Substitutions in a nanobody against a polyphosphate phosphotransferase

The target is ADP/GDP-polyphosphate phosphotransferase from Saprospirales: MDNKFSDKELSLLSSSRGIEYLLMSSKPNFREVADQLIYEKQLIKLQAELIKAQNWVVEQEERVIVIVEGREFAGKGHAVRAFTDHLNPRSMRVVALQKPTPKERGQWYFKRYVQQLPERGEIAFFDRSWYNRAIVEPVNGFCTPDEYNRFMNEVNHFEEMLIGDGIRLLKFYLSISRDEQKRRIEAVRKNALRRWELTPVDLAALKLWDEYTRYKKAMFQRTNGKINPWIKIKADDMRQAHLTGIRRILKALPYK

The starting nanobody, numbered sequentially along its chain: ELQLVESGGGLVQAGGSLTVSCAASGFTLSRFTMGWSRQAPGKERELVAMIKDDGSTKLADTVEGRFTISRDNAKNTLYLQMNSLKPEDTAMYYCVADFDPYGTRGYDDTDYWGQGTQVTVSG

Backbone model:
């Protein structure tokens, strides 16, 4: 029978949290509620380990950068929230820079990112990064070809300077399929509250899929080096992407 | 058992004020992004105000400076304070929730709507 649940799954479904989820829908999907509850249990365990890793970063006065990149609708913000939800905010920061101002466009491109680098004992989580100039800026015409070429020629040297100074750099790329991006865009469009926050870049993303793919491939080819590698995570399943991302952070930090 | 029930609509003179409210049952509204949408006769629904779970708000340009969205977590109730009302504000006003029954906002998002309350602004 396809609807059989283990004793653990039945216990989760009958919990107050499980009942709350089931009541949130006129047509509840018991399998999906069970899967969500299992995910939440796994997530909390990994988040508890992240607290230990953060304590190690503080005690050792380490400096850590975690970059989260991906296409529009890849779930970058959701992933950063999953990583940081239980961390001590005094020893971490979330960097989510908006479009550069006209003043910032007149500055050295890296300046506004350098201003966000971690202090001793700090983890800086970047929801997007200086890699905006590798993909979103050239695809949408927000930088010139010369600005793009200069960035691509310089970014490895920039990261090598950070790493050489003792900063631990983790670069995550959340990879979604074209079909999953389409599905997520349509879900956002159907939600009255979420569609209100759609930007022109968001609306153009699916149409520009092939253009984004070309720049993504160039970015990996030129910036996936031995000392500054990308950590690619399949993100068509957001729950699995969050768990995998946390496991990779924990693996990269030698906390005990 | 999930319900959004709007109330407080009615007839009001241009330049006047009115507060509409939305009582939620079956879930804790402060955990979700909530909003007010309106539909004028012969027009499509338009979102006029939004409040996120962190308390931050956004208002449509057409009501900025005149409307305020707020919530009372103890009463599980959402409010829209409407001041300096104009005939163009005449509409059915709906409470809407960004309802994610499975806890991850990146998939299976569904908004949930109340029945609405009529606001009529006479000149």
């Amino acid at each position: 029978m396809d609807n059989k649940f283990s004793d653990k799954e039945l216990s989760l479904l009958s919990s107050s949290r499980g009942i709350e989820y089931l009541l949130m829908s006129s047509k509840p999907n018991f399998r999906e509620v069970a899967d969500q509850l299992i995910y939440e249990k796994q997530l909390i365990k990994l988040q508890a380990e992240l607290i230990k890793a953060q304590n190690w970063v503080v005690e050792q006065e380490e400096r850590v950068i975690v970059i989260v990149e991906g296409r529009e609708f890849a779930g970058k913000g959701h992933a950063v929230r999953a990583f940081t939800d239980h961390l001590n905010p005094r020893s971490m920061r979330v960097v989510a820079l908006q479009k550069p101002t006209p003043k910032e466009r007149g500055q050295w491109y890296f300046k506004r990112y350098v201003q966000q680098l971690p202090e001793r004992g700090e983890i800086a989580f970047f929801d997007r990064s200086w890699y905006n100039r590798a993909i979103v800026e050239p695809v949408n015409g927000f930088c010139t070809p010369d600005e793009y070429n200069r960035f691509m020629n310089e970014v490895n040297h920039f990261e090598e300077m950070l790493i050489g100074d003792g900063i631990r750099l983790l670069k995550f790329y959340l990879s979604i399929s074209r079909d999953e991006q389409k599905r997520r865009i349509e879900a956002v469009r159907k939600n009255a509250l979420r569609r209100w926050e759609l930007t022109p870049v968001d609306l153009a993303a699916l149409k520009l899929w092939d253009e984004y793919t070309r720049y993504k491939k160039a970015m990996f080819q030129r910036t996936n080096g031995k000392i500054n590698p990308w950590i690619k995570i399949k993100a068509d399943d957001m729950r699995q992407a969050h768990l995998t991302g946390i496991r990779r952070i924990l693996k990269a930090l030698p906390y005990k | 058992e999930l319900q959004l029930v709007e109330s407080g609509g009615g007839l009001v003179q241009a330049g006047g004020s009115l507060t509409v409210s939305c009582a939620a049952s079956g879930f804790t509204l402060s955990r979700f992004t909530m909003g007010w949408s309106r539909q004028a006769p012969g027009k499509e629904r338009e979102l006029v105000a939004m409040i996120k779970d962190d308390g931050s708000t956004k208002l449509a340009d057409t009501v900025e400076g005149r409307f305020t969205i707020s919530r009372d977590n103890a009463k599980n109730t959402l409010y829209l304070q409407m001041n300096s009302l104009k005939p163009e504000d005449t509409a059915m006003y709906y409470c809407v929730a960004d309802f994610d029954p499975y806890g991850t906002r990146g998939y299976d998002d569904t908004d949930y709507w109340g029945q609405g309350t009529q606001v009529t602004v006479s000149g």

All structures and binding outcomes here are computed predictions, not experimental measurements.

With the starting nanobody as the reference, what does M50W/F99Y/G106W do?

Result: It is predicted to be advantageous and becomes the reference. In CDR3, W106 packs against target H78, R184 and V188, where glycine only grazed R184. Y99 trades target M24 for Y21 and a hydrogen bond to R17, while W50 in CDR2 keeps methionine's partners. The added surface at 106 plausibly helps, though it is not tested alone.

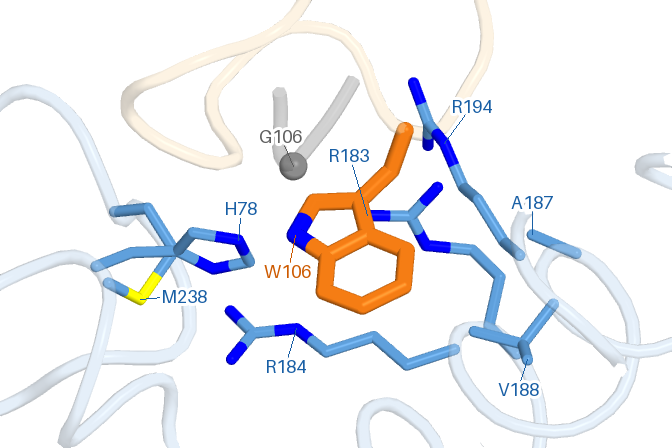
G106W near target H78, R184 and V188, with the old side chain overlaid in gray, the new one orange and the target blue. Only one of the repeated predictions is pictured each time, with dashes for its possible hydrogen bonds; the text follows the consensus of the predictions, so the two can differ.

How does T33V/D53S/Y107S fare?

Result: This candidate is predicted to be severely damaging, and it cannot be placed reliably on the target. Serine cannot keep D53's salt bridge to target R81, and it lacks the ring that Y107 rests against target R183. Valine also alters a CDR1 contact with target L193.

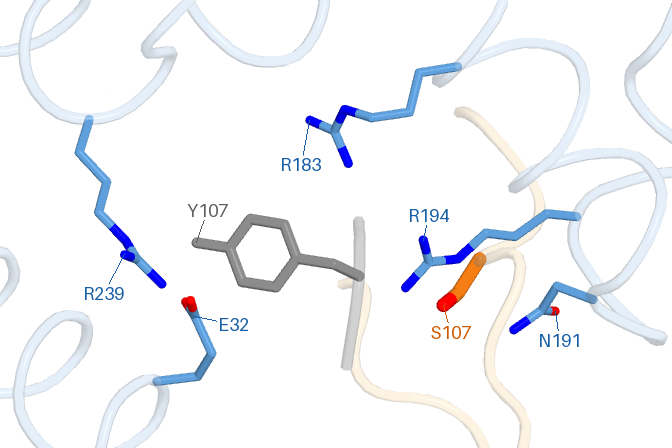
Y107S overlaid on the reference pose, near target R183 and N191.

What follows from F32D/G35D/Y102M/D111Y?

Result: The prediction is strongly damaging, with no dependable binding geometry. The aspartates put charge where CDR1 meets the target's hydrophobic M24 and L193, a likely cost. Methionine also lacks the hydroxyl of Y102, which hydrogen-bonds to target D85 while lying against L43, R81 and A82.

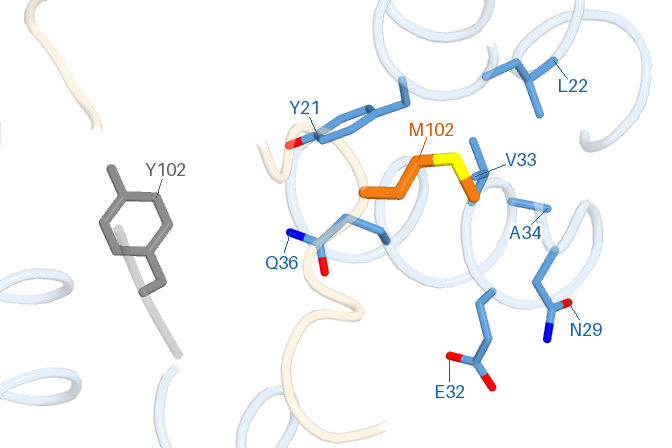
Y102M overlaid on the reference pose, near target Y21, E32 and Q36.

What about D98V/Y102F/R105G/W106G, all in CDR3?

Result: These substitutions are predicted to be highly damaging and leave the pose uncertain. They remove the charge paired with target R194, the hydroxyl near D85, and the side chains covering target Y21, Q36, H78, R184 and V188. No single loss can be blamed.

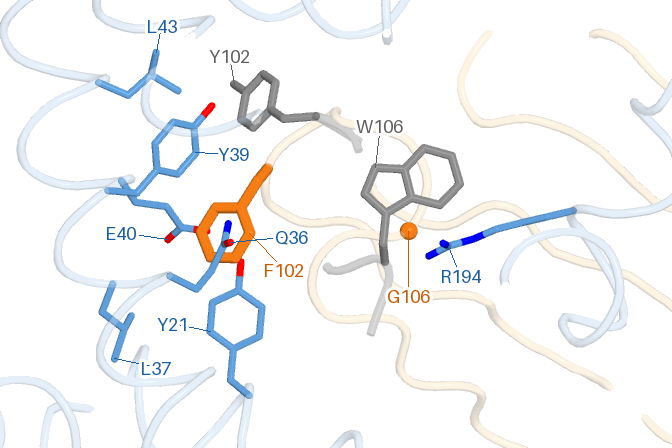
Y102F/W106G overlaid on the reference pose, near target Q36, Y39 and L43.

How does P101T/W106Y/Y112D compare?

Result: A very damaging effect is predicted, and no trustworthy complex emerges. In the reference, P101 touches target R81 and Y112 skims target L23 and M24. Lost proline rigidity, a smaller ring at 106 or charge beside hydrophobic residues could each contribute.

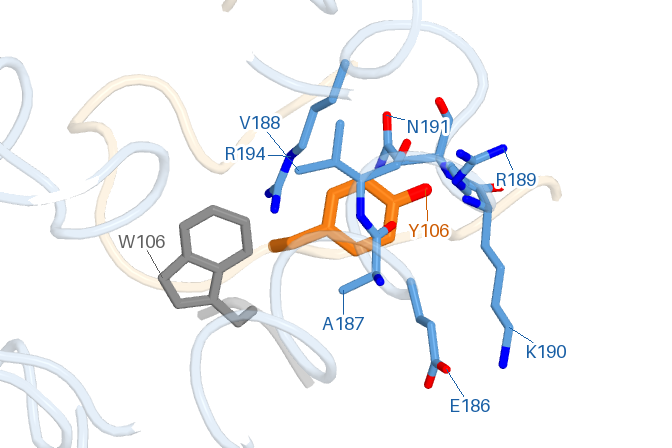
W106Y overlaid on the reference pose, near target A187 and V188.

What happens with Y99R/T104R/W106S/Y107G?

Result: The set is predicted to be severely damaging, with its placement unresolved. T104 had hydrogen-bonded to target Q36 and nestled against Y39, M238 and R239. Arginines may be unwelcome on this arginine-rich surface, and the rings at binder positions 106 and 107 disappear too.

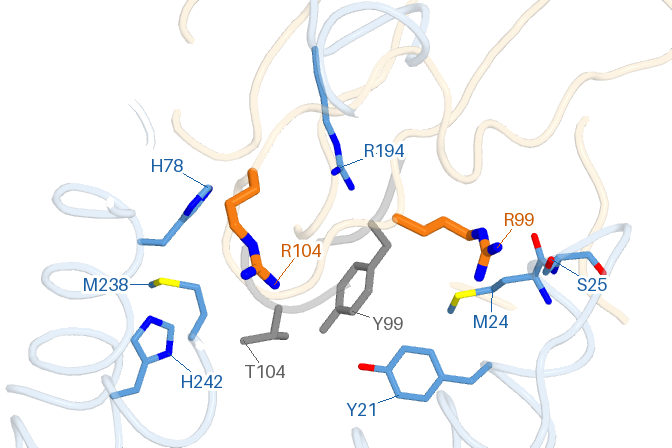
Y99R/T104R overlaid on the reference pose, near target Y21, M24 and M238.

What does G103Q do alone?

Result: It is predicted to be strongly damaging. G103 lies lightly against target H78 and M238, whereas glutamine finds no lasting partner. The binder shifts, gaining some contacts but losing the D53 salt bridge to target R81 and the Y99 hydrogen bond to target R17. CDR3 probably needs glycine's small size or backbone freedom here.

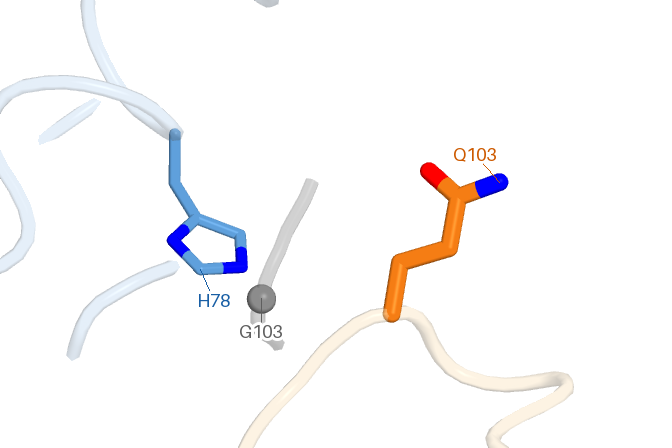
G103Q beside target H78.

Where does W50M/D98N/T104Y/W106G lead?

Result: The combination is predicted to be damaging. The pose moves, neutral N98 loses the salt bridge to target R194, Y104 loses the hydrogen bonds to target Q36 and R239, and G106 gives up tryptophan's packing. M50 keeps its position's contacts, which suggests the cost lies in CDR3.

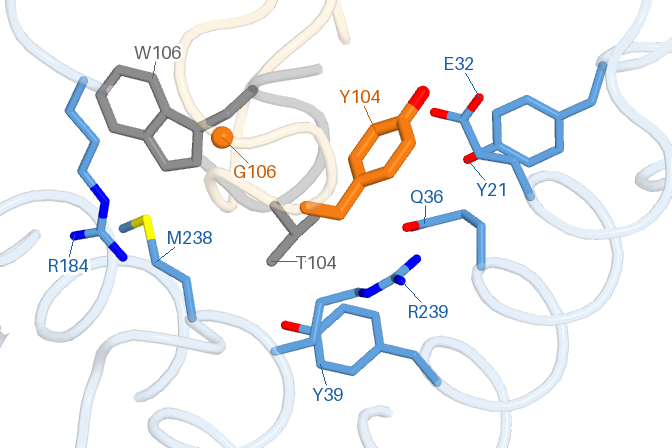
T104Y/W106G near target Q36, R184 and R239.

How does Y99R/T104Y/Y107G turn out?

Result: The modelled effect is highly damaging, even with W106 retained. R99 turns from target R17 and Y21 to M24, Y104 only brushes target M238, and G107 scarcely reaches target R183. New CDR1 contacts with target E20 apparently cannot compensate.

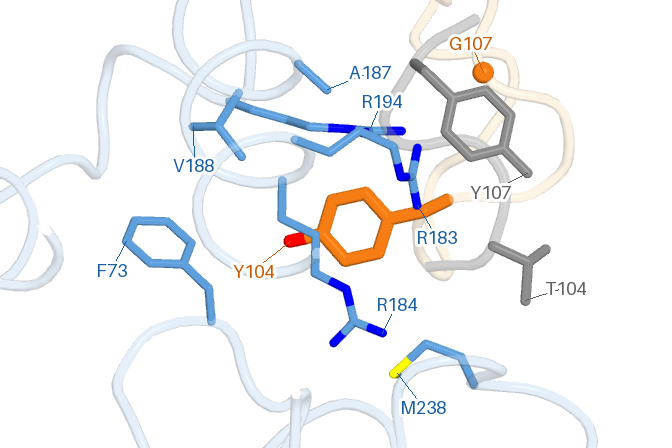
T104Y/Y107G near target R183 and M238, with the old binder overlaid on the new pose.

What comes of R31H/Y99F/D108V/D111L?

Result: This candidate is predicted to be advantageous and is carried forward as the reference. L111 packs against target N191, A192 and L193, a largely nonpolar patch that aspartate hardly engaged. H31 gives up a salt bridge to target D85 but removes a positive charge near target R81, with which its backbone forms a hydrogen bond. F99 returns to target M24, and V108 reaches target E32. Better packing and less repulsion may share the credit.

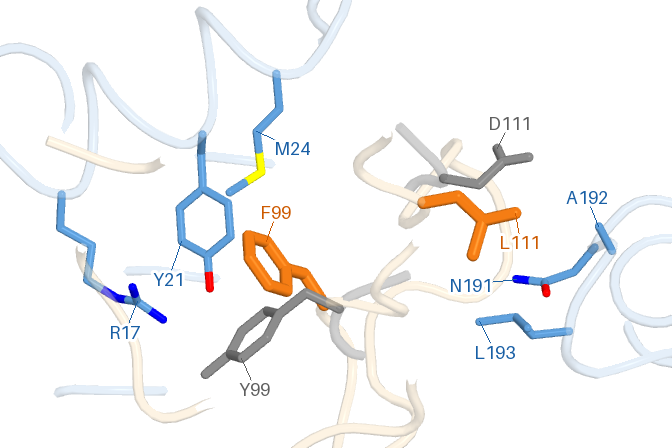
Y99F/D111L near target M24, N191, A192 and L193.

What is the effect of G35V/L59K/Y112R?

Result: It is predicted to be severely damaging. V35 gains contact with target L193, but L111 loses target N191 and A192, and K52 loses its salt bridge to target E197. Binder positions 59 and 112 remain marginal contacts. Valine may crowd the interface, although the added charges could also matter.

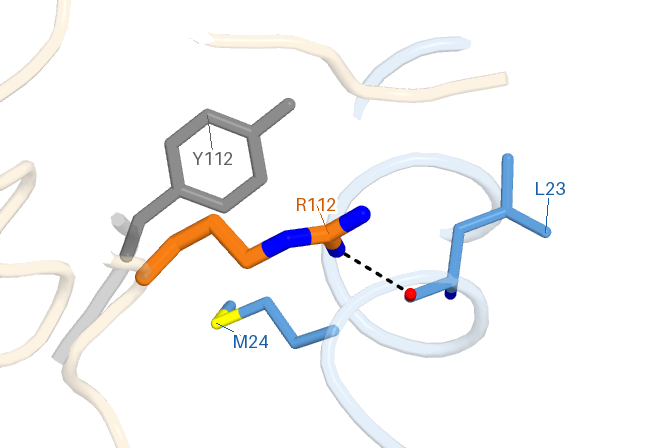
Y112R beside target L23 and M24.

What does W50M do alone?

Result: Restoring methionine is predicted to be advantageous, making this the reference. In the preceding reference W50 contacts target W196 and E197, and M50 reaches L193 as well. A flexible chain seems to fit better than a rigid ring in this setting, though tryptophan did reach L193 earlier.

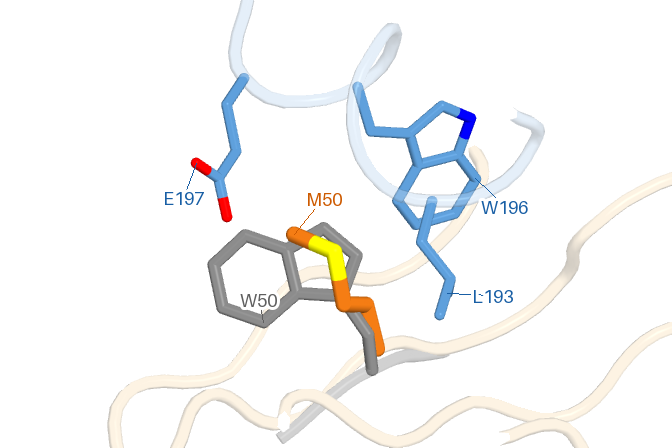
W50M beside target L193, W196 and E197.

How does F99R/T104Y/W106S/Y107G perform?

Result: The predicted effect is very damaging. R99 still lies against target M24, but binder positions 104, 106 and 107 all disengage, and H31 loses its hydrogen bond to target R81. This stretch of CDR3 appears to be an important anchor.

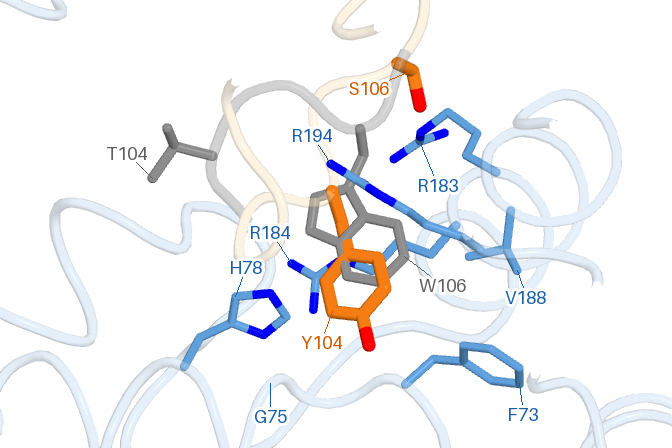
T104Y/W106S near target H78, R184 and V188, with the old binder overlaid on the new pose.

What does G103S/V108Y/L111T bring?

Result: These substitutions are predicted to be damaging, although S103 adds hydrogen bonds to target H78 and R194. Y108 keeps the contact with target E32, but the smaller, more polar T111 surrenders most of leucine's packing. That loss, or strain from replacing glycine, may outweigh the new bonds.

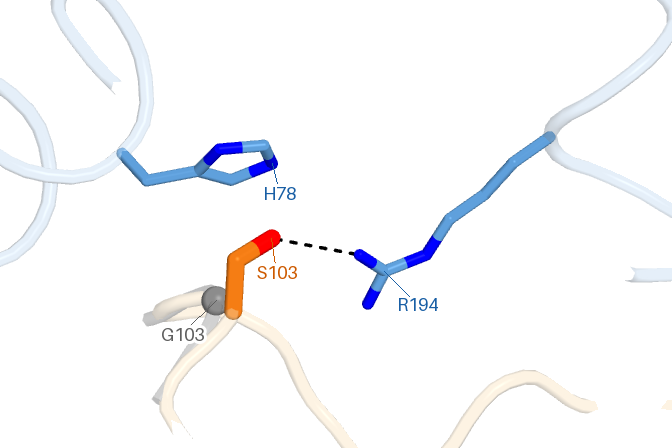
G103S beside target H78 and R194.

The best design overall carries R31H/G106W/D108V/D111L, a set predicted to be strongly advantageous over the start: ELQLVESGGGLVQAGGSLTVSCAASGFTLSHFTMGWSRQAPGKERELVAMIKDDGSTKLADTVEGRFTISRDNAKNTLYLQMNSLKPEDTAMYYCVADFDPYGTRWYVDTLYWGQGTQVTVSG

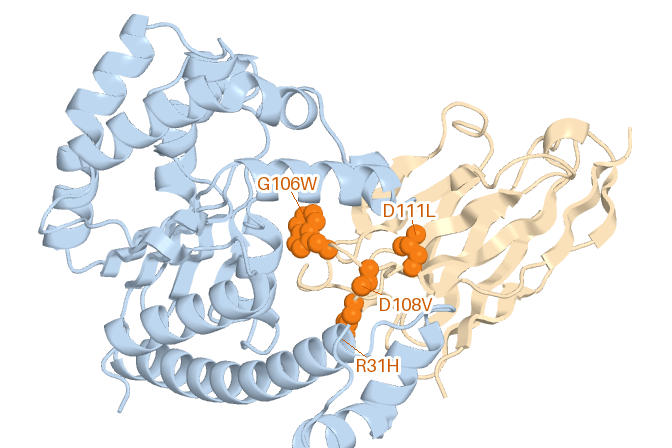
The final complex, with the target pale blue, the binder pale orange and side chains that differ from the start as orange spheres.

For this target, the predictions favor nonpolar cover over its A192, L193 and W196, supplied by binder L47, M50, V96 and L111. They also favor complementary charges: binder D98 and D100 with target R194, binder D53 with target R81, and binder K52 with target E197. In CDR3 they prefer glycine at 103, a compact hydrogen-bonding threonine at 104, and aromatic rings at 99, 102, 106 and 107. Only the preferences at 50 and 103 rest on single substitutions, and the others are inferred from combinations and contacts.

The predictions argue against enlarging 103 or 104, stripping the CDR3 rings, breaking the salt bridges to target R81 and R194, and placing charge beside the target's hydrophobic patches.